# Fitting a nanobody to an Oscillospiraceae regulatory protein

This site on a regulatory protein from unclassified Oscillospiraceae posed a problem of mixed chemistry. Aromatic and aliphatic side chains lay among acids and lysines, so a binder had to cover greasy surface without burying unpaired charges.

Target sequence: MASEFIDIGFGNIAQASRIICVAAAESSPVRRMMQDSKDRGTLVDCCAGKKCKSVIVTDSGLVLTSALSTSDIKEMLG

Starting nanobody (VHH): QVQLQESGGGLVQPGGSLRLSCAASGTDIGEHLMGWYRQAPGKERELVASIAANGRTRYAESVEGRFTISRDNVKNTLYLQMNSLKPEDTAMYYCRDKIEGSWGQGTQVTVSS

Here is the predicted structure of the unmutated complex.
């Protein structure tokens, strides 16, 4: 069983049960969502200067960015 | 670019041990989430073990207690110590840098009496 927290890159962790969706960062709708979240102050950038590959939407409205692919994130969720 | 080269595979009897190595270049494995995966014939590639930048490890249930992932940041090399090997551990084993999305070419492990 995966732990209740998952590693989303560079030592950052997220609570698996609070994740609503995981989406690829390159699509236009997702990039718009990222910008909207950044403007509201709810974007948490966990990419550490590497290309962001995925976006993780949480049930609190925080949006996390990760350098891990969507497949790598989904793999940890089970 | 990023290159990962696995070694240390081979033929071993049940109950035996092997240590796999993955020499990395073009990437700093000490800062990346790294993993060992395996693929048996006719099956999909599956995660075996991972190690995060902070040293936190995770293991597939089928190998927990028997396998240990580690790395040497000076040599930029990832390891998988495999103990108490079983025939079901037979597979091609791959090293992956999960930040870069890079794969090695694999090393074969065969556990057979």
């Amino acid at each position: 069983m995966a732990s209740e927290f998952i590693d989303i890159g560079f030592g950052n962790i997220a609570q698996a049960s609070r994740i609503i969706c995981v989406a690829a960062a390159e699509s236009s709708p997702v990039r718009r969502m990222m910008q909207d979240s950044k403007d509201r102050g709810t974007l948490v950038d966990c990419c550490a200067g590497k290309k962001c590959k995925s976006v993780i939407v949480t049930d609190s409205g925080l949006v996390l960015t990760s350098a891990l692919s969507t497949s790598d994130i989904k793999e940890m969720l089970g | 670019q990023v290159q990962l080269q696995e070694s240390g595979g081979g033929l071993v009897q049940p109950g035996g041990s092997l240590r796999l190595s993955c020499a990395a270049s073009g990437t700093d494995i000490g800062e990346h989430l790294m993993g060992w995966y395996r693929q048996a014939p006719g099956k999909e590639r599956e995660l075996v073990a991972s190690i995060a930048a902070n040293g936190r490890t995770r293991y597939a249930e089928s190998v927990e207690g028997r396998f240990t992932i580690s790395r040497d940041n000076v040599k930029n090399t990832l390891y998988l110590q495999m103990n108490s090997l079983k025939p079901e551990d037979t597979a091609m084993y791959y090293c992956r840098d999960k930040i870069e999305g890079s794969w090695g070419q694999g090393t074969q492990v065969t556990v057979s009496s």

All structures and changes in binding were computed, and none was measured. Residues were numbered sequentially along each chain, without an antibody scheme. Each variant was built on the current lead, initially the starting nanobody, and its mutations were carried forward only if it replaced that lead.

## The CDR loops and the target's mixed surface

I29V+R56F changed CDR1 I29, which had no stable contact, and CDR2 R56, which grazed target F5 and I13. With these mutations applied, predicted binding stayed about flat, and the starting design remained the lead. The variant could not be placed reliably, so the ring's contacts were unknown.

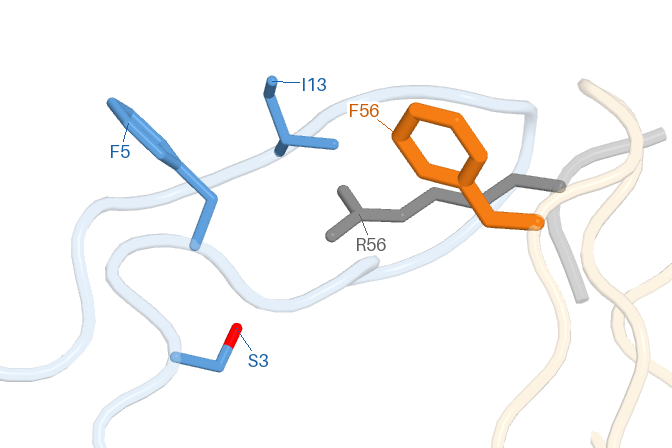
R56F is shown near target F5 and I13, with the old side chain gray, the new one orange and target residues blue. Only one of the repeated predictions is pictured each time, with dashes for its possible hydrogen bonds; some don't hold up in repeat predictions, and the text doesn't count them.

L33F+R58S+I99F altered every CDR. Binder L33 had rested on target L68 and binder R58 on target M76, while binder I99 lay against target F10 and A67 and hydrogen-bonded through its backbone to target K53. The mutations weakened predicted binding. No dependable pose emerged, but the larger rings may have crowded their sites.

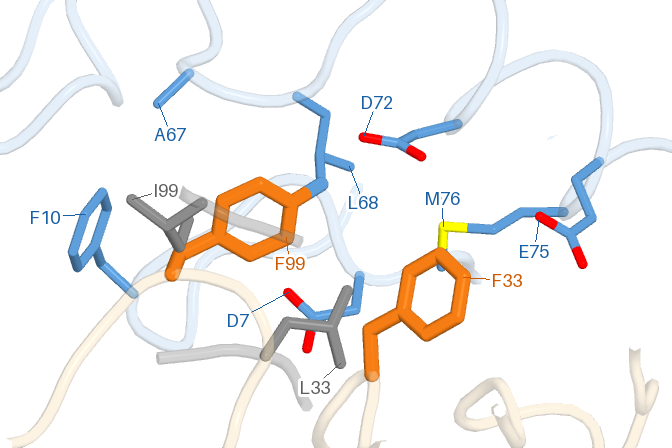
I99F and L33F are shown with target F10, A67, L68 and M76.

L33F+E100Q replaced the same leucine on target L68, along with CDR3 E100, which formed a salt bridge with target K50. Set against the current lead, its modelled binding was inferior. Its placement was uncertain, and either the added bulk or the lost charge could have been responsible.

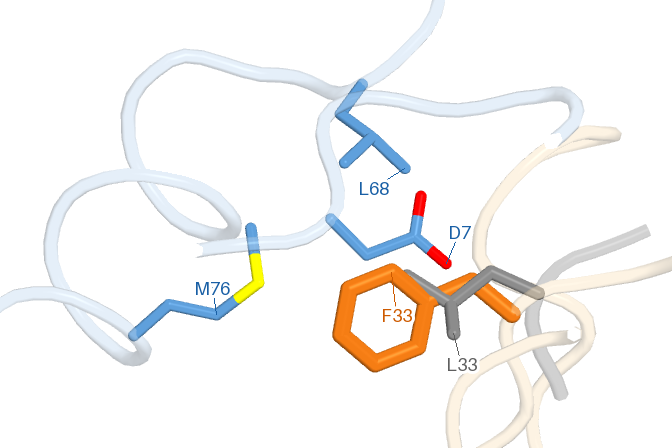
L33F is shown beside target D7, L68 and M76.

R96G+G101D changed a CDR3 arginine paired with target D72 and a glycine that brushed target K53. Following these mutations, the nanobody was expected to bind less tightly. New contacts could not be assigned, though losing the arginine's salt bridge was a plausible cost.

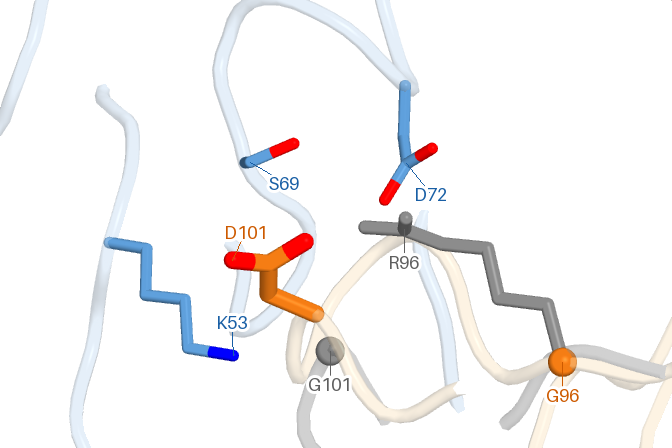
R96G and G101D are laid onto the earlier design's pose, near target K53, S69 and D72.

R56K+R58N replaced the CDR2 arginines, the first skimming target F5 and I13 and the second lying on target M76. Predicted binding worsened. The pose was unresolved, but asparagine may have been too short to supply the packing of binder R58.

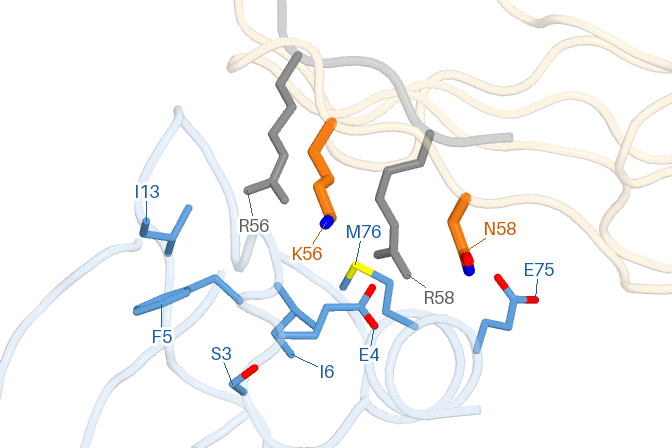
R56K and R58N are shown with target F5, I13, E75 and M76.

A52L+E100D+G101D altered CDR2 A52, in marginal contact with target D7, and the CDR3 residues that paired with target K50 and grazed target K53. When it was applied, computed binding went down. Without a trustworthy pose, crowding by leucine and the shorter reach of binder D100 remained only possibilities.

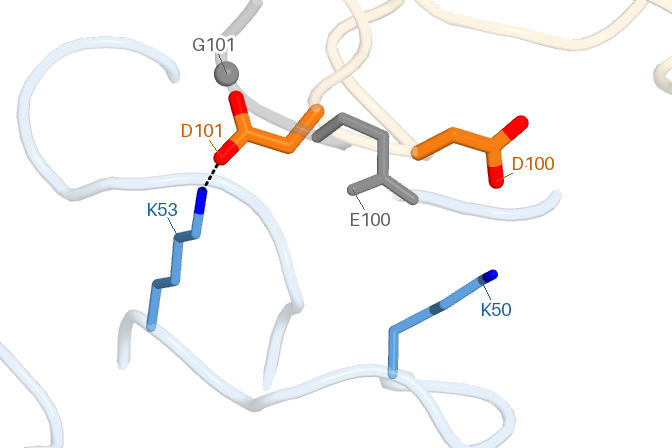
E100D and G101D are shown beside target K50 and K53.

## CDR2, its neighbors and the target's N-terminal strand

N54S+R56F+R58K lay wholly in CDR2, where N54 had lightly touched target G11, R56 had skimmed target F5 and I13, and R58 had leaned on target M76. The combination strengthened predicted binding and became the current lead.

Binder S54 sat against target D7, hydrogen-bonding to it through both side chain and backbone. Binder F56 covered target F5, I6 and I13, and binder K58 lay on target E75. Elsewhere, binder A53 reached target F10 and binder K98 gained a salt bridge to target D72, while framework L47 left target E75. A small hydroxyl beside the acid and a ring over the hydrophobic patch probably suited this strand. No single mutation could be credited, especially as R56F had brought no gain alongside I29V.

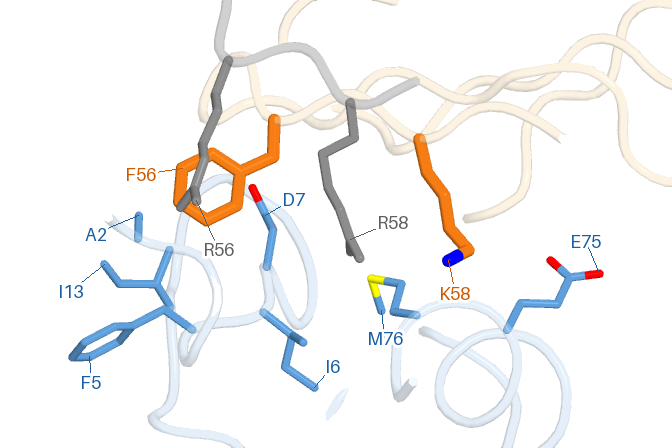
R56F and R58K are shown with target F5, I6, I13, E75 and M76.

H32L+S54A+I99V changed a CDR1 histidine grazing target F10 and K50, the serine bonded to target D7, and the isoleucine nestled among target F10, A67 and L68. Compared with the current lead, its predicted binding was far inferior. No reliable complex emerged; removing the hydroxyl and trimming the hydrophobic side chain were both plausible causes.

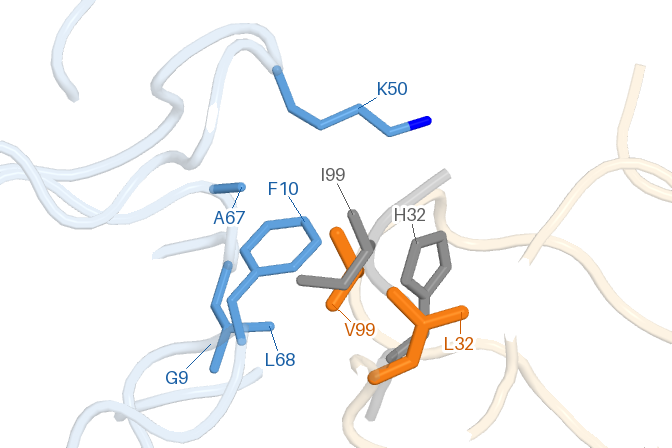
I99V and H32L are shown near target F10, K50, A67 and L68.

E31I+F56R+K98A replaced CDR1 E31, which brushed target F10, the ring over target F5, I6 and I13, and CDR3 K98, which bridged target D72 and E75. Afterward, the nanobody was predicted to bind less tightly.

Binder I31 gained packing and a backbone hydrogen bond with target F10, and the backbones of binder A98 and A53 bonded to target K53 and D7, respectively. However, binder R56 only grazed target F5, the lysine's salt bridges vanished, and hydrogen bonds from binder Y37 to target E75 and binder S54 to target D7 were lost. Uncovering the hydrophobic patch likely contributed to the decline.

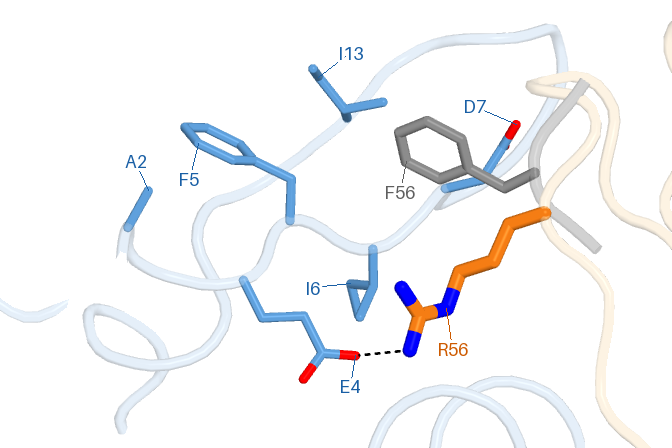
F56R is shown against target F5, I6 and I13.

H32L+L33Y changed adjacent CDR1 residues, the histidine at the edge of target F10 and K50 and the leucine on target L68 and M76. Modelled binding roughly held, and the lead was unchanged. Binder L32 made no lasting contact, while binder Y33 kept the leucine's partners and added target D7. Framework L47 regained target E75, but binder K98 lost its salt bridge to target D72. A ring evidently could fit at binder position 33, with gains and losses perhaps cancelling.

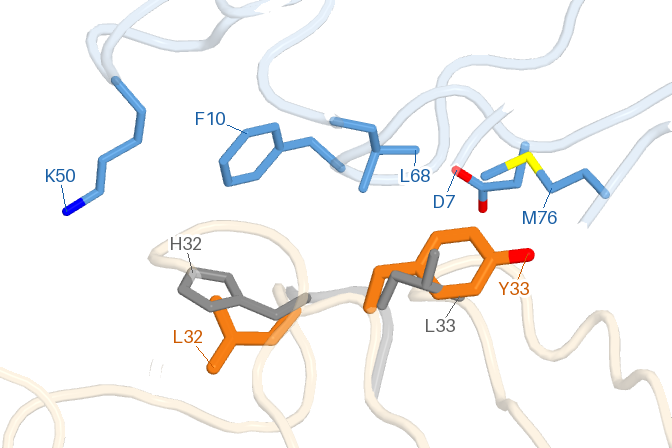
L33Y and H32L are shown with target D7, F10, L68 and M76.

A52M+F56H+I99T replaced the alanine against target D7, the phenylalanine on target F5, I6 and I13, and the isoleucine on target F10, A67 and L68. Once it was applied, predicted binding fell sharply. The geometry was uncertain, but more polar side chains probably suited both hydrophobic patches poorly, and methionine may have lacked room.

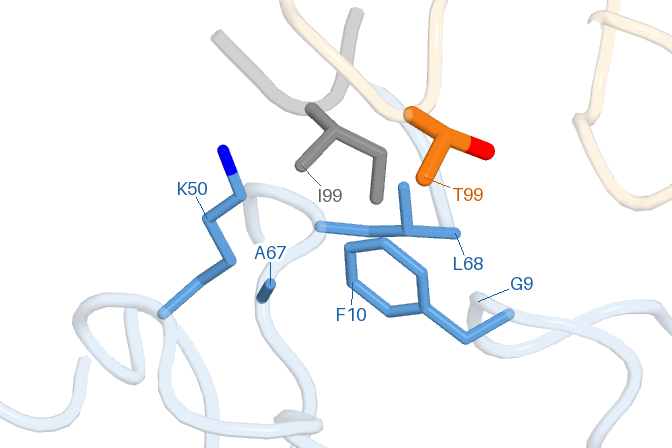
I99T is shown among target F10, K50, A67 and L68.

## CDR1 and CDR3 around the target's lysines and helix

E31T+G101E changed binder residues in only glancing contact with target F10 and K53, respectively. The pair strengthened computed binding and was carried forward. Binder T31 still only brushed target F10, whereas binder E101 lay along target K53 and formed a salt bridge with it. That charge pair was the likeliest explanation, although it was not tested alone.

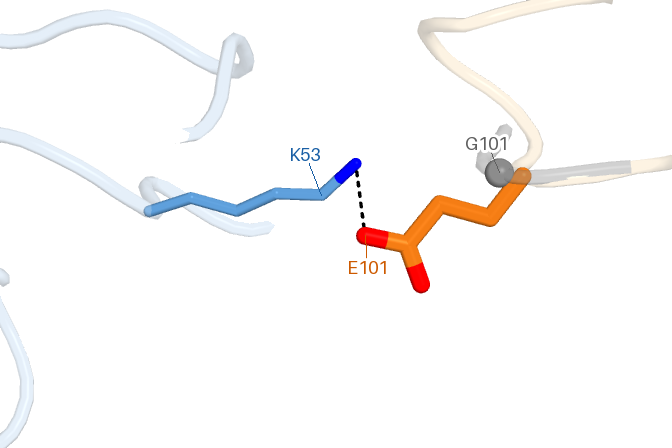
G101E is shown beside target K53.

T31A+S54Q replaced the threonine near target F10 and the CDR2 serine hydrogen-bonded to target D7. Set against the current lead, this variant's expected binding was far inferior. It had no well-defined pose, but glutamine was probably too long to reproduce the serine's close fit.

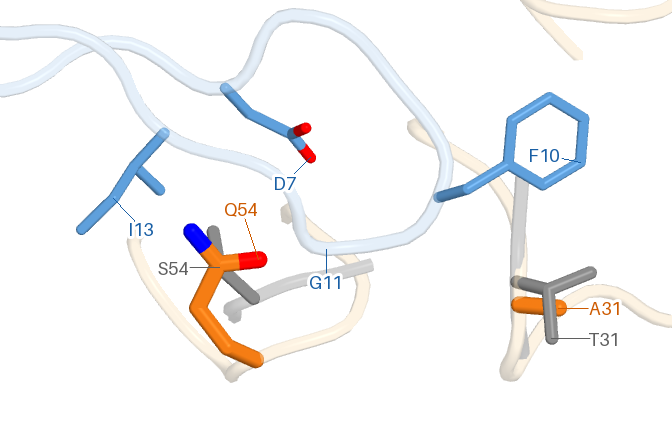
S54Q and T31A are shown with target D7, F10, G11 and I13.

L33P+K98R altered the leucine on target L68 and the lysine paired with D72 and E75 on the target's helix. Following the change, the nanobody was predicted to bind much less tightly. Contacts could not be established. Proline may have distorted the backbone at the end of CDR1, though arginine's bulkier tip could also have mattered.

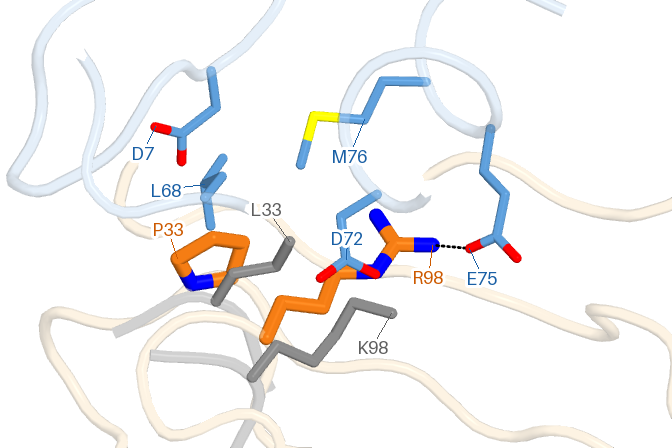
K98R and L33P are shown near target L68, D72, E75 and M76.

I29V+E101D shortened an isoleucine with no persistent contact and the glutamate paired with target K53. Predicted binding improved, making this the current lead. Binder V29 remained out of steady contact, and binder D101 only grazed target K53. Framework L47 settled on target E75, and binder R96 took over the salt bridge to target D72 from binder K98. These contacts did not clearly explain the gain, which came despite losing the salt bridge to target K53.

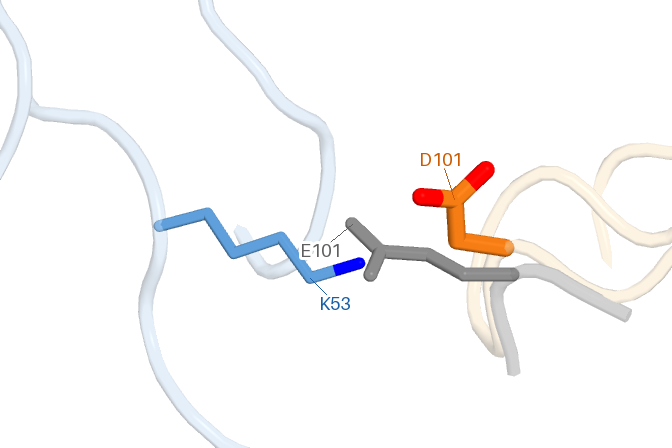
E101D is shown next to target K53.

D28I+K98G+D101E changed a CDR1 aspartate without a stable partner, the lysine lying on target D72 and paired with target E75, and the aspartate grazing target K53. With these mutations applied, modelled binding went up, and the variant took the lead.

Binder G98 made a backbone hydrogen bond to target K53, and binder E101 restored the salt bridge to that lysine. Binder L33 reached target D72 and binder I99 reached target K50, while framework Y37 lost its hydrogen bond to target E75. Binder I28 found no steady partner. Glycine may have let CDR3 settle closer, but its effect was not isolated.

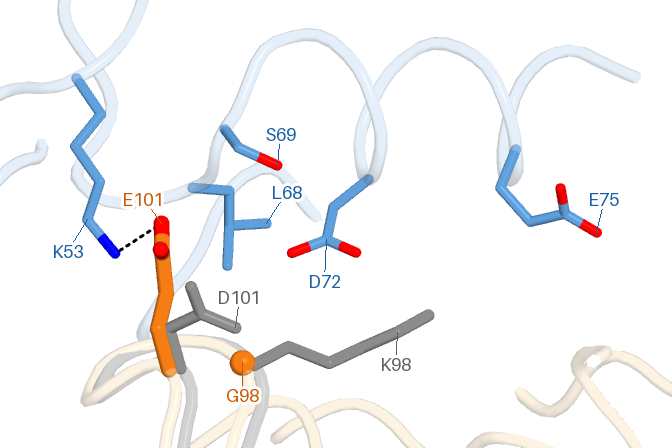
K98G and D101E are shown with target K53, D72 and E75.

F56L+G98W replaced the CDR2 ring on target F5, I6 and I13 and the glycine bonded to target K53. The mutations greatly weakened predicted binding. No credible pose resulted; tryptophan may have pushed CDR3 away, and leucine may have covered the strand less fully.

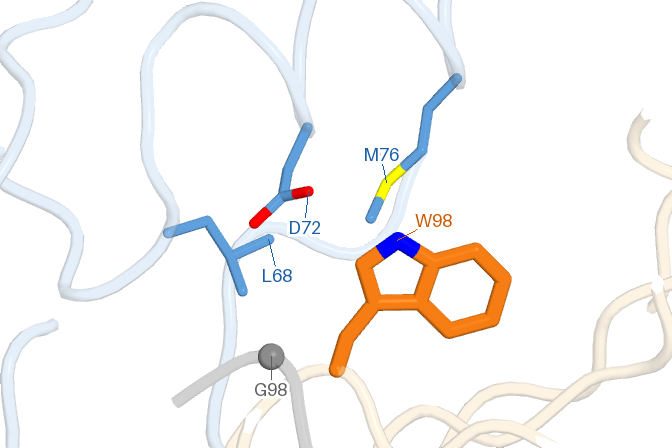
G98W is shown near target L68, D72 and M76.

T31I+L33V+S54Y altered the threonine brushing target F10, the leucine against target L68, D72 and M76, and the serine on target D7. Beside the current lead, its computed binding was far inferior. Its placement was unreliable, but tyrosine probably overfilled the serine's space, and valine may have fallen short of the helix.

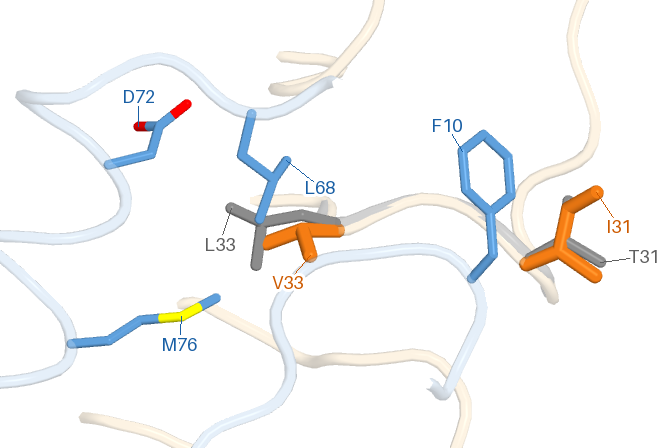
L33V and T31I are laid onto the earlier design's pose, near target F10, L68, D72 and M76.

## The whole interface

The best design was the lead produced by D28I+K98G+D101E, which differed from the start by D28I+I29V+E31T+N54S+R56F+R58K+K98G+G101E. Its predicted binding was far better than the starting nanobody's, and its interface was modelled with confidence.

Final sequence: QVQLQESGGGLVQPGGSLRLSCAASGTIVGTHLMGWYRQAPGKERELVASIAASGFTKYAESVEGRFTISRDNVKNTLYLQMNSLKPEDTAMYYCRDGIEESWGQGTQVTVSS

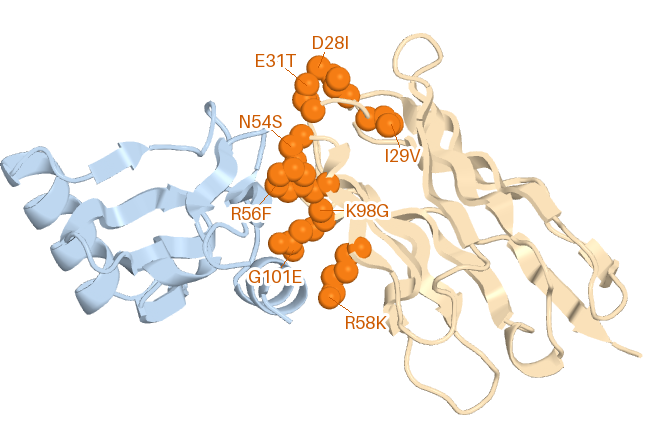
The final complex is shown with the target pale blue, the binder pale orange and side chains that differ from the start as orange spheres.

In CDR2, the predictions favored phenylalanine at binder position 56 over target F5, I6 and I13, with small binder residues A52, A53 and the hydrogen-bonding S54 around target D7. They also favored hydrophobic binder I99 against target F10, K50, A67 and L68, and binder L33 against target L68 and the helix, where tyrosine appeared tolerable.

Around these anchors, the favored design paired binder R96 with target D72, and binder E100 and E101 with target K50 and K53, although the last pairing seemed dispensable. Binder G98 offered its backbone to target K53, and binder L47 and K58 rested on target E75.

Because mutations came in groups, the cautions remained inferences. In the binder, the predictions disfavored variants that enlarged S54 or removed its hydroxyl, replaced F56 or I99, added bulk at 52 or 98, neutralized R96 or E100, or put proline, valine or phenylalanine at 33.